# Fitting a minibinder to a PC4 domain

How can a small protein cover greasy side chains and satisfy exposed backbone groups at the same time? That is the problem posed by our target, a transcriptional coactivator p15 (PC4) C-terminal domain-containing protein from Paracoccaceae. Its site spans helix, strands and loops, mixing hydrophobic surface with charged and polar groups that must give up water when a partner arrives.

Target sequence: MIELGTIRKNAREEIRFTVETFKGVELVNARVWYLHASGEYRPGRQGIAFRLELLGEVLEALGKARKAVLQ

Starting minibinder, 87 residues: QSADVVAALIAIALSFQLTGGRIFRNMPESTLRRIAREVGLSVDVVSRFIRRLQEAAEEAEEEPEEDAGPGGFATRVVEEFLREESQ

The predicted pose of the binder on its target:
Amino acid sequence: MIELGTIRKNAREEIRFTVETFKGVELVNARVWYLHASGEYRPGRQGIAFRLELLGEVLEALGKARKAVLQ
Amino acid sequence: QSADVVAALIAIALSFQLTGGRIFRNMPESTLRRIAREVGLSVDVVSRFIRRLQEAAEEAEEEPEEDAGPGGFATRVVEEFLREESQ
Repeated sequence: MIELGTIRKNAREEIRFTVETFKGVELVNARVWYLHASGEYRPGRQGIAFRLELLGEVLEALGKARKAVLQ
Repeated sequence: QSADVVAALIAIALSFQLTGGRIFRNMPESTLRRIAREVGLSVDVVSRFIRRLQEAAEEAEEEPEEDAGPGGFATRVVEEFLREESQ
């Protein structure tokens, strides 16, 4: 597992980006982690994973979407 | 299914998940049409996909947390939506 970065979503949640191998496929995984009552972060139900080979196209699409939203 | 379409749906799903759906809840129609145009999808496809994400999010709130593998419910929504649109 390769850690790519973490974004603060709010006081109790963060978004973690990783590269993981699952069933022989390399995936970019973006998952919301939440602060559990135990004081530790745990993986939540929100997230998405996609094949690493699609990353460039996903980044391009996100750039287009961001441009459209900011207009 | 072209890679551009798949990537566009993934980008929309990621934006949905990061904002908890809030970015789309009160989005003006003109903004939605601009997003669809920029990512190369019809506004109808984008609207139906966002609706499917919202429905799945509501169902997921009713279920216990579980470690079911990589990604979250949006991964399933993308896969199911693509399968249905390809018939």

All structures and binding outcomes here are computed, not measured. Each mutant is built on the incumbent, the best design so far, and compared with it. Mutations always refer to the binder.

## 1. V39->R

What happens when arginine replaces a valine in the binder's helix 2? Predicted affinity falls, and the starting design stays.

V39 only grazes the target's helical A61, K64 and A65, and with arginine the binder has no reliable placement. A long cation probably sits poorly among small nonpolar residues and a lysine.

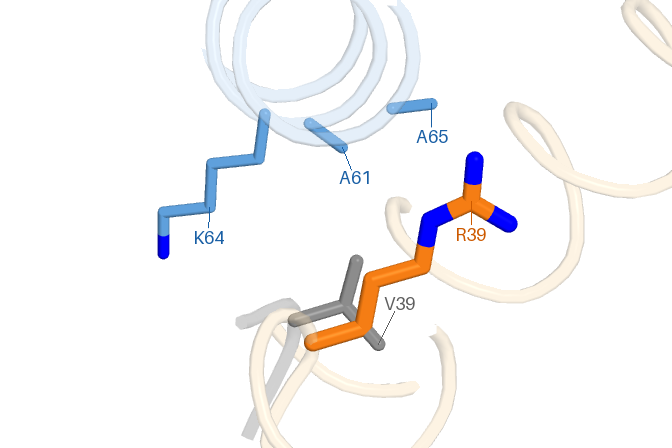
V39->R beside target A61, K64 and A65, with the old side chain gray, the new one orange and target residues blue. Dashes in these pictures mark polar contacts in a single prediction; only those that persist from model to model count as bonds in the text.

## 2. A3->I + A11->R

Suppose two alanines in helix 1 both grow: what then? The mutant ranks lower.

Binder A3 lies at the fringe near target L54 and E57, while A11 nestles against target A61 and L62. The mutant's binding mode is uncertain. Burying arginine is the likelier problem, though the pair cannot be separated.

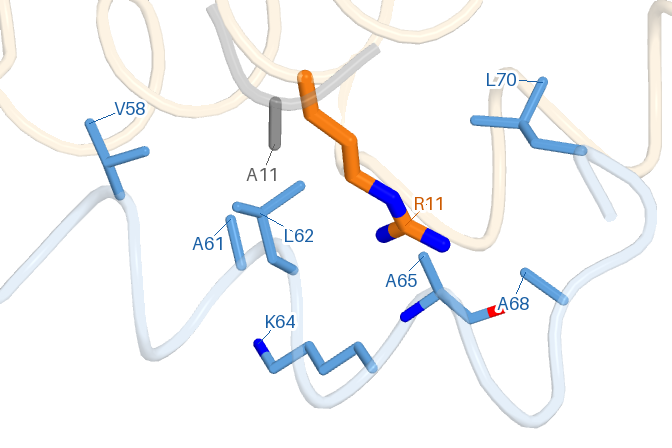
A11->R with target residues including A61, L62 and A65.

## 3. L14->I

Does it matter where a side chain in helix 1 branches? Here the change is predicted to be deleterious.

Binder L14 rests on the target's strand residue I48, and the mutant yields no trustworthy complex. Isoleucine is similarly greasy but branches nearer the backbone, which may spoil the fit or the helix.

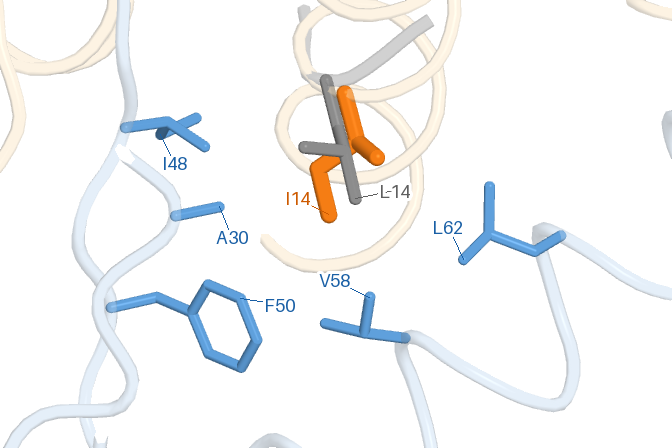
L14->I amid target A30, I48, F50, V58 and L62.

## 4. A8->G + R34->Q

What about glycine in helix 1 together with glutamine in helix 2? The modelled interaction gets weaker.

Binder A8 brushes target A61, and R34 hydrogen-bonds to the backbone of target A68 and Q71. The mutant cannot be placed with confidence. Glycine may loosen its helix and glutamine may lack the reach, so either could be responsible.

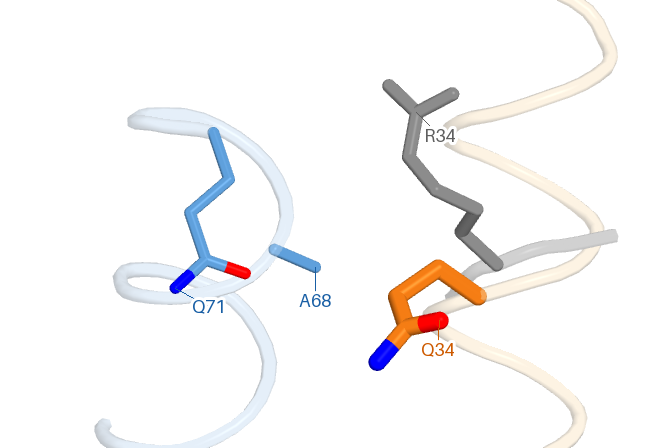
R34->Q near target A68 and Q71.

## 5. G20->D

How does aspartate fare in the loop after helix 1? Predicted affinity rises sharply, and this mutant becomes the incumbent.

Glycine hardly meets target K9, whereas D20 forms a salt bridge with it, apparently outweighing the like charge of nearby target E13. Binder Q17 also gains a backbone hydrogen bond to K9 and packing on target V32, while binder I35 reaches target A65.

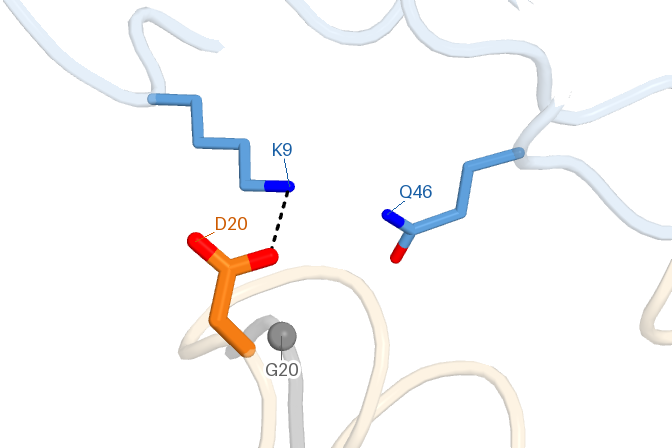
G20->D with target K9 and Q46.

## 6. R34->I

What follows if this helix 2 arginine turns hydrophobic? The mutant ranks far lower.

Isoleucine still touches target A68, but its side chain cannot make arginine's hydrogen bonds to the backbone of target A68 and Q71. Binder Q17 and T31 lose contacts too. Arginine seems to anchor the binder at the end of the target helix, where carbonyls typically lack partners.

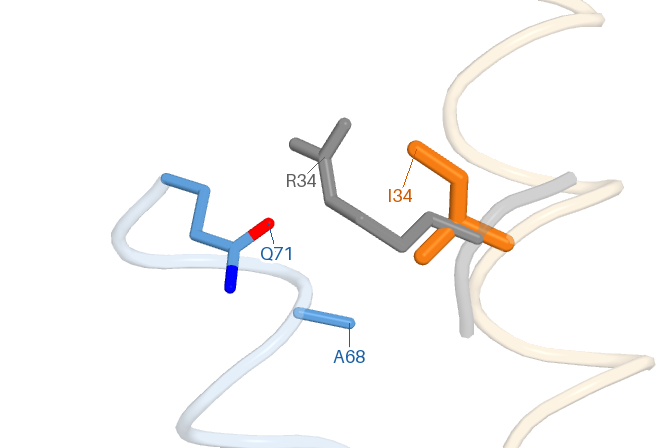
R34->I beside target A68 and Q71.

## 7. V39->I + F73->Y

What do an extra carbon in helix 2 and a hydroxyl in helix 4 do? Together they are predicted to be neutral, and neither is kept.

I39 remains at the edge of contact. Y73 preserves the backbone bond to target R45 and adds a hydrogen bond to target Q46. Binder D67 gains a salt bridge with target R31, but T31 and I35 lose packing on the target helix, so the effects may cancel.

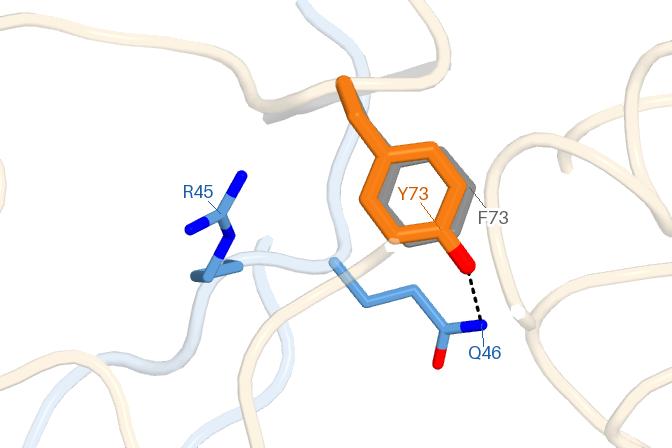
F73->Y against target R45 and Q46.

## 8. I10->M

And if methionine stands in for isoleucine in helix 1? The design is predicted to bind far worse.

Binder I10 fits against target I48, F50 and V58, where strand meets helix. With methionine, no dependable arrangement emerges. This hydrophobic junction may prefer a compact, branched shape to a longer, flexible one.

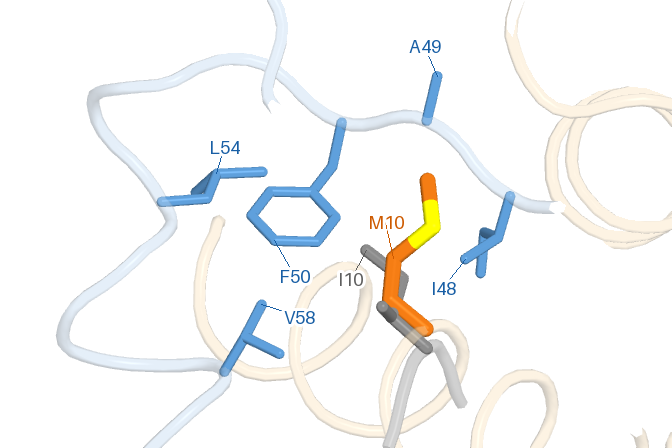
I10->M among target residues including I48, F50 and V58.

## 9. T75->S

Does threonine's methyl group count in helix 4? Predicted affinity is about unchanged, so the incumbent keeps threonine.

Serine retains the hydrogen bond to the backbone of target A49 and adds a backbone bond with target G47, while binder I35 slips off target A65. The shared hydroxyl plausibly matters more than the methyl.

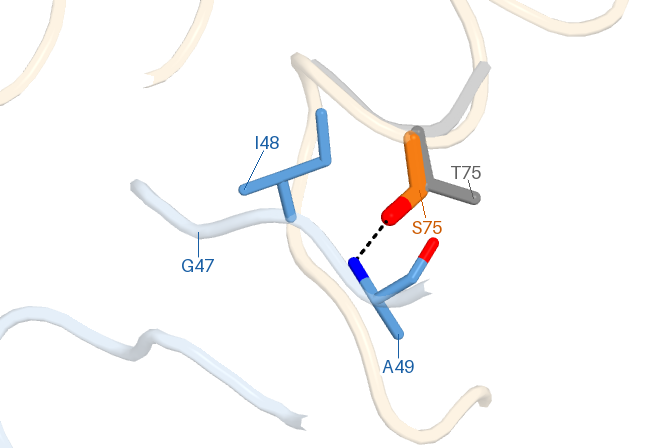
T75->S along target G47, I48 and A49.

## 10. Q17->S

What does a shorter polar residue do late in helix 1? The modelled interaction gets much weaker.

Binder Q17 hydrogen-bonds to the backbone of target A30 and G47 and lies against V32 and Q46. Serine makes only glancing contacts, presumably because it is too short to reach the strands.

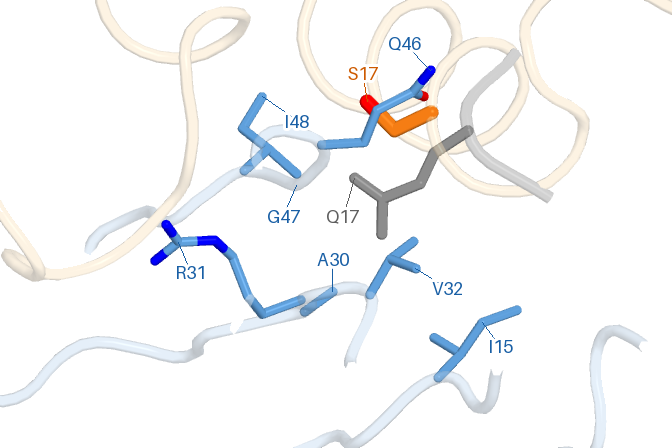
Q17->S facing target residues including A30, V32, Q46 and G47.

## 11. E65->D + P70->I

How does the binder's long loop take a shorter acid and an isoleucine? Predicted affinity falls steeply.

Binder E65 hydrogen-bonds to target Y34, and P70 sits on target F22 and L27. The mutant has no convincing bound geometry. Lost reach, lost proline rigidity or both could explain it.

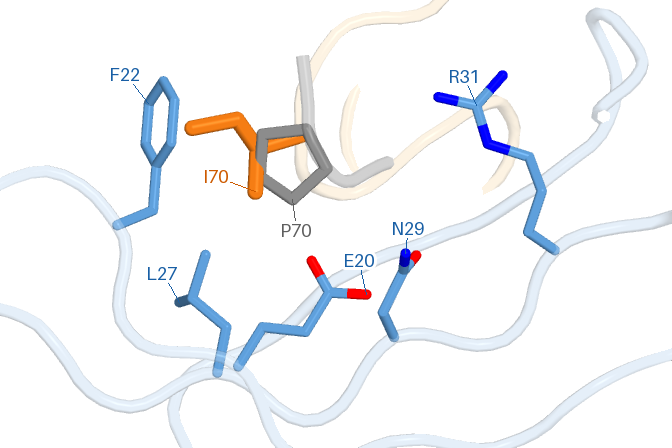
P70->I, with the mutant laid onto the earlier design's pose, near target residues including F22 and L27.

## 12. S15->L + I35->L

What comes of placing leucines in helices 1 and 2? The mutant ranks higher, and both mutations carry forward.

Serine scarcely reaches target L62, but L15 covers both L62 and A65. L35 keeps isoleucine's partners, target A65, A68 and V69, and binder L14 now meets L62 as well. Fuller coverage of this nonpolar helix face is a reasonable explanation, although neither mutation is tested alone.

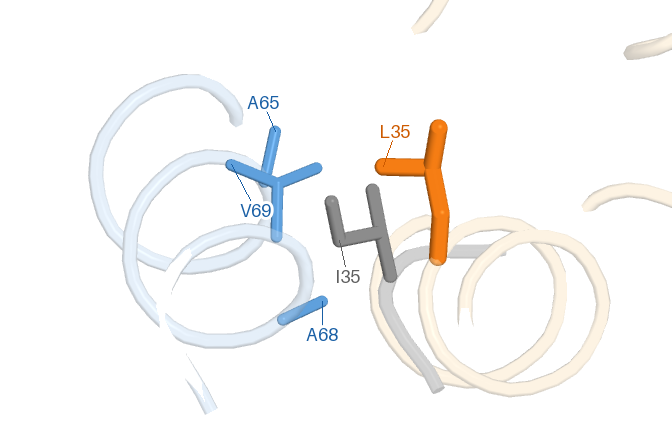
I35->L against target A65, A68 and V69.

## 13. Q17->R

What if position 17 becomes longer and positive? The mutation is predicted to be strongly deleterious.

The incumbent's glutamine bonds to the backbone of target A30 and G47, while arginine leaves the binder's position unresolved. Taken with serine, this suggests a space suited to intermediate length, though charge may contribute.

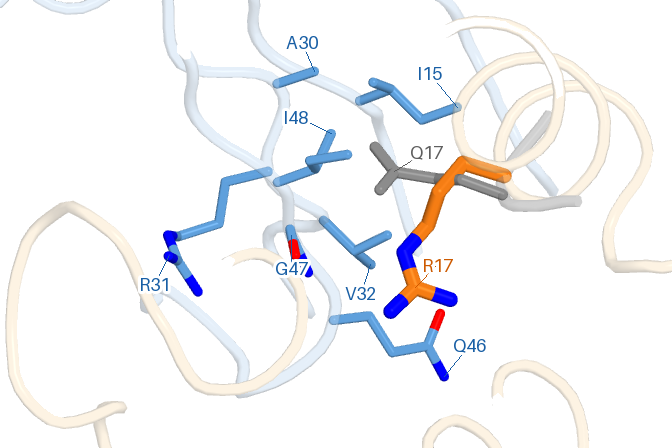
Q17->R with target residues including A30, R31, V32 and G47.

## 14. A74->E

How does glutamate compare with alanine in helix 4? It is predicted to bind better, giving a new incumbent.

Alanine touches target I48 and bonds to G47 through the backbone. E74 still engages both, and adds packing and a hydrogen bond with target Q46. Its methylenes probably provide cover while its tip finds a polar partner. Other contacts shift both ways: binder M27 gains target V69, for example, while binder I10 loses I48.

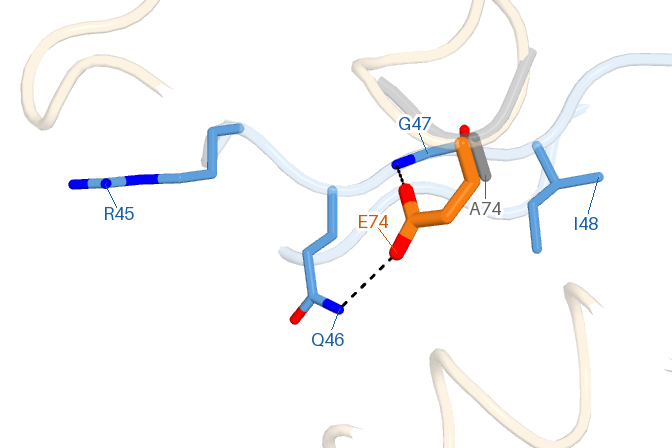
A74->E beside target R45, Q46, G47 and I48.

## 15. M27->Y + E74->D

Now shorten that acid and put tyrosine in the loop before helix 2: which way does it go? The mutant ranks far below the incumbent.

D74 keeps only a backbone bond with target G47, giving up Q46 and I48. Y27 loses methionine's hold on target V69 and finds no stable replacement. Binder Q17 also sheds contacts. Both sites suffer, so the blame cannot be assigned to one.

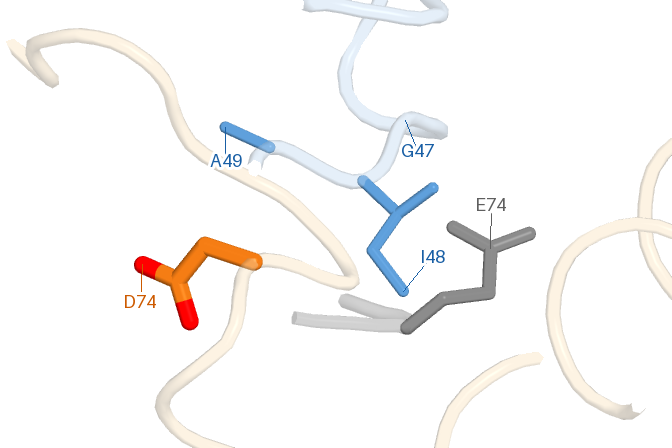
E74->D, with the old binder laid onto the new pose, near target G47, I48 and A49.

## 16. Q17->E

What happens when position 17 keeps its size but becomes acidic? The modelled interaction holds about steady, and glutamine stays.

E17 retains the backbone bond to target K9 and packing on V32 and I48, though it loses the hydrogen bond to target A30 and contact with I15 and Q46. Across the substitutions here, length and shape appear to matter more than the amide itself.

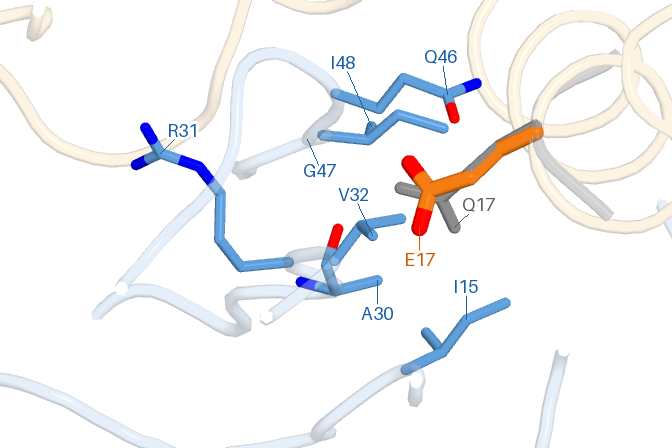
Q17->E among target residues including A30, V32 and I48.

## 17. A7->Y

How does an aromatic ring do early in helix 1? Predicted affinity falls.

Binder A7 lies against target E57 and V58, whereas tyrosine contacts L54 and E57. Farther away, binder M27 and P64 lose target V69 and G44, respectively. The ring may be too bulky for this close approach, nudging the whole binder.

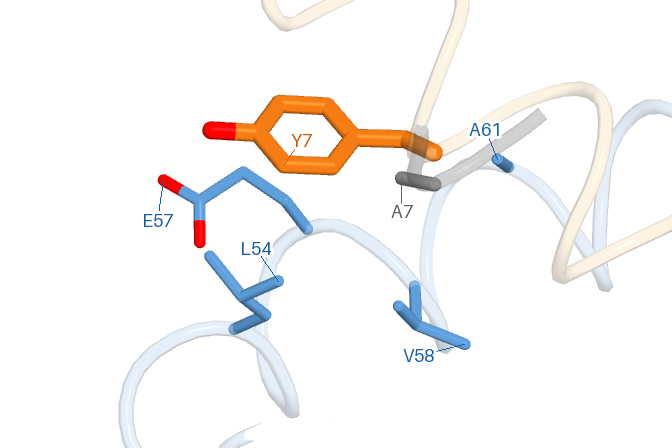
A7->Y beside target L54, E57, V58 and A61.

## 18. A13->D + L18->F

What results from adding both an acid and a ring to helix 1? The pair is predicted to bind far worse and is not kept.

D13 touches target I48 as alanine does, but now sets a charge against hydrocarbon. F18 keeps target I15 and adds target F17, while binder Q17 loses its contacts with target A30, V32 and I48. Either charge burial or displacement by the ring could be the cause.

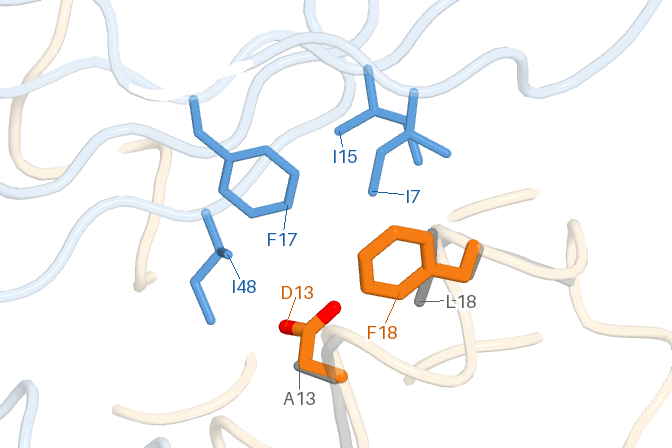
A13->D + L18->F with target I7, I15, F17 and I48.

## What does this target want from a binder?

The best design overall carries S15->L + G20->D + I35->L + A74->E. It ranks far higher than the start, and its interface is predicted with confidence.

Final sequence: QSADVVAALIAIALLFQLTDGRIFRNMPESTLRRLAREVGLSVDVVSRFIRRLQEAAEEAEEEPEEDAGPGGFETRVVEEFLREESQ

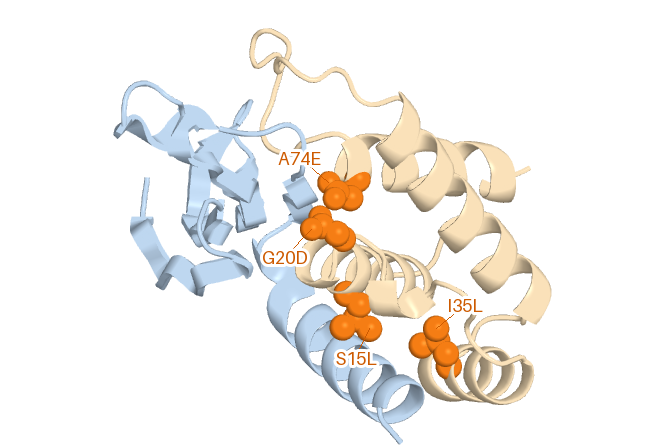
The whole final complex, with the target pale blue, the binder pale orange and side chains that differ from the start as orange spheres.

The predictions favor a precisely shaped hydrophobic core. Binder I10 and L14 cover the patch formed by target I48, F50, V58 and L62, and leucines at 15 and 35, tested together, cover the target helix. Small residues suit binder positions 7 and, less certainly, 11, while a modest nonpolar one suits 39.

Around that core, they favor polar groups with suitable reach: aspartate at 20 for target K9, arginine at 34 for the end of the target helix, glutamine or glutamate at 17 against the strands, glutamate at 74 for target Q46, and threonine or serine at 75. Binder residues 71 to 73 add backbone hydrogen bonds.

They disfavor reshaping positions 10 and 14, adding bulk at 7, placing arginine at 39, removing it from 34, and making 17 much shorter or longer. On the weaker evidence of paired mutations, they also argue against charges at 11 and 13, a shorter acid at 74, and replacing the loop's M27, E65 or P70.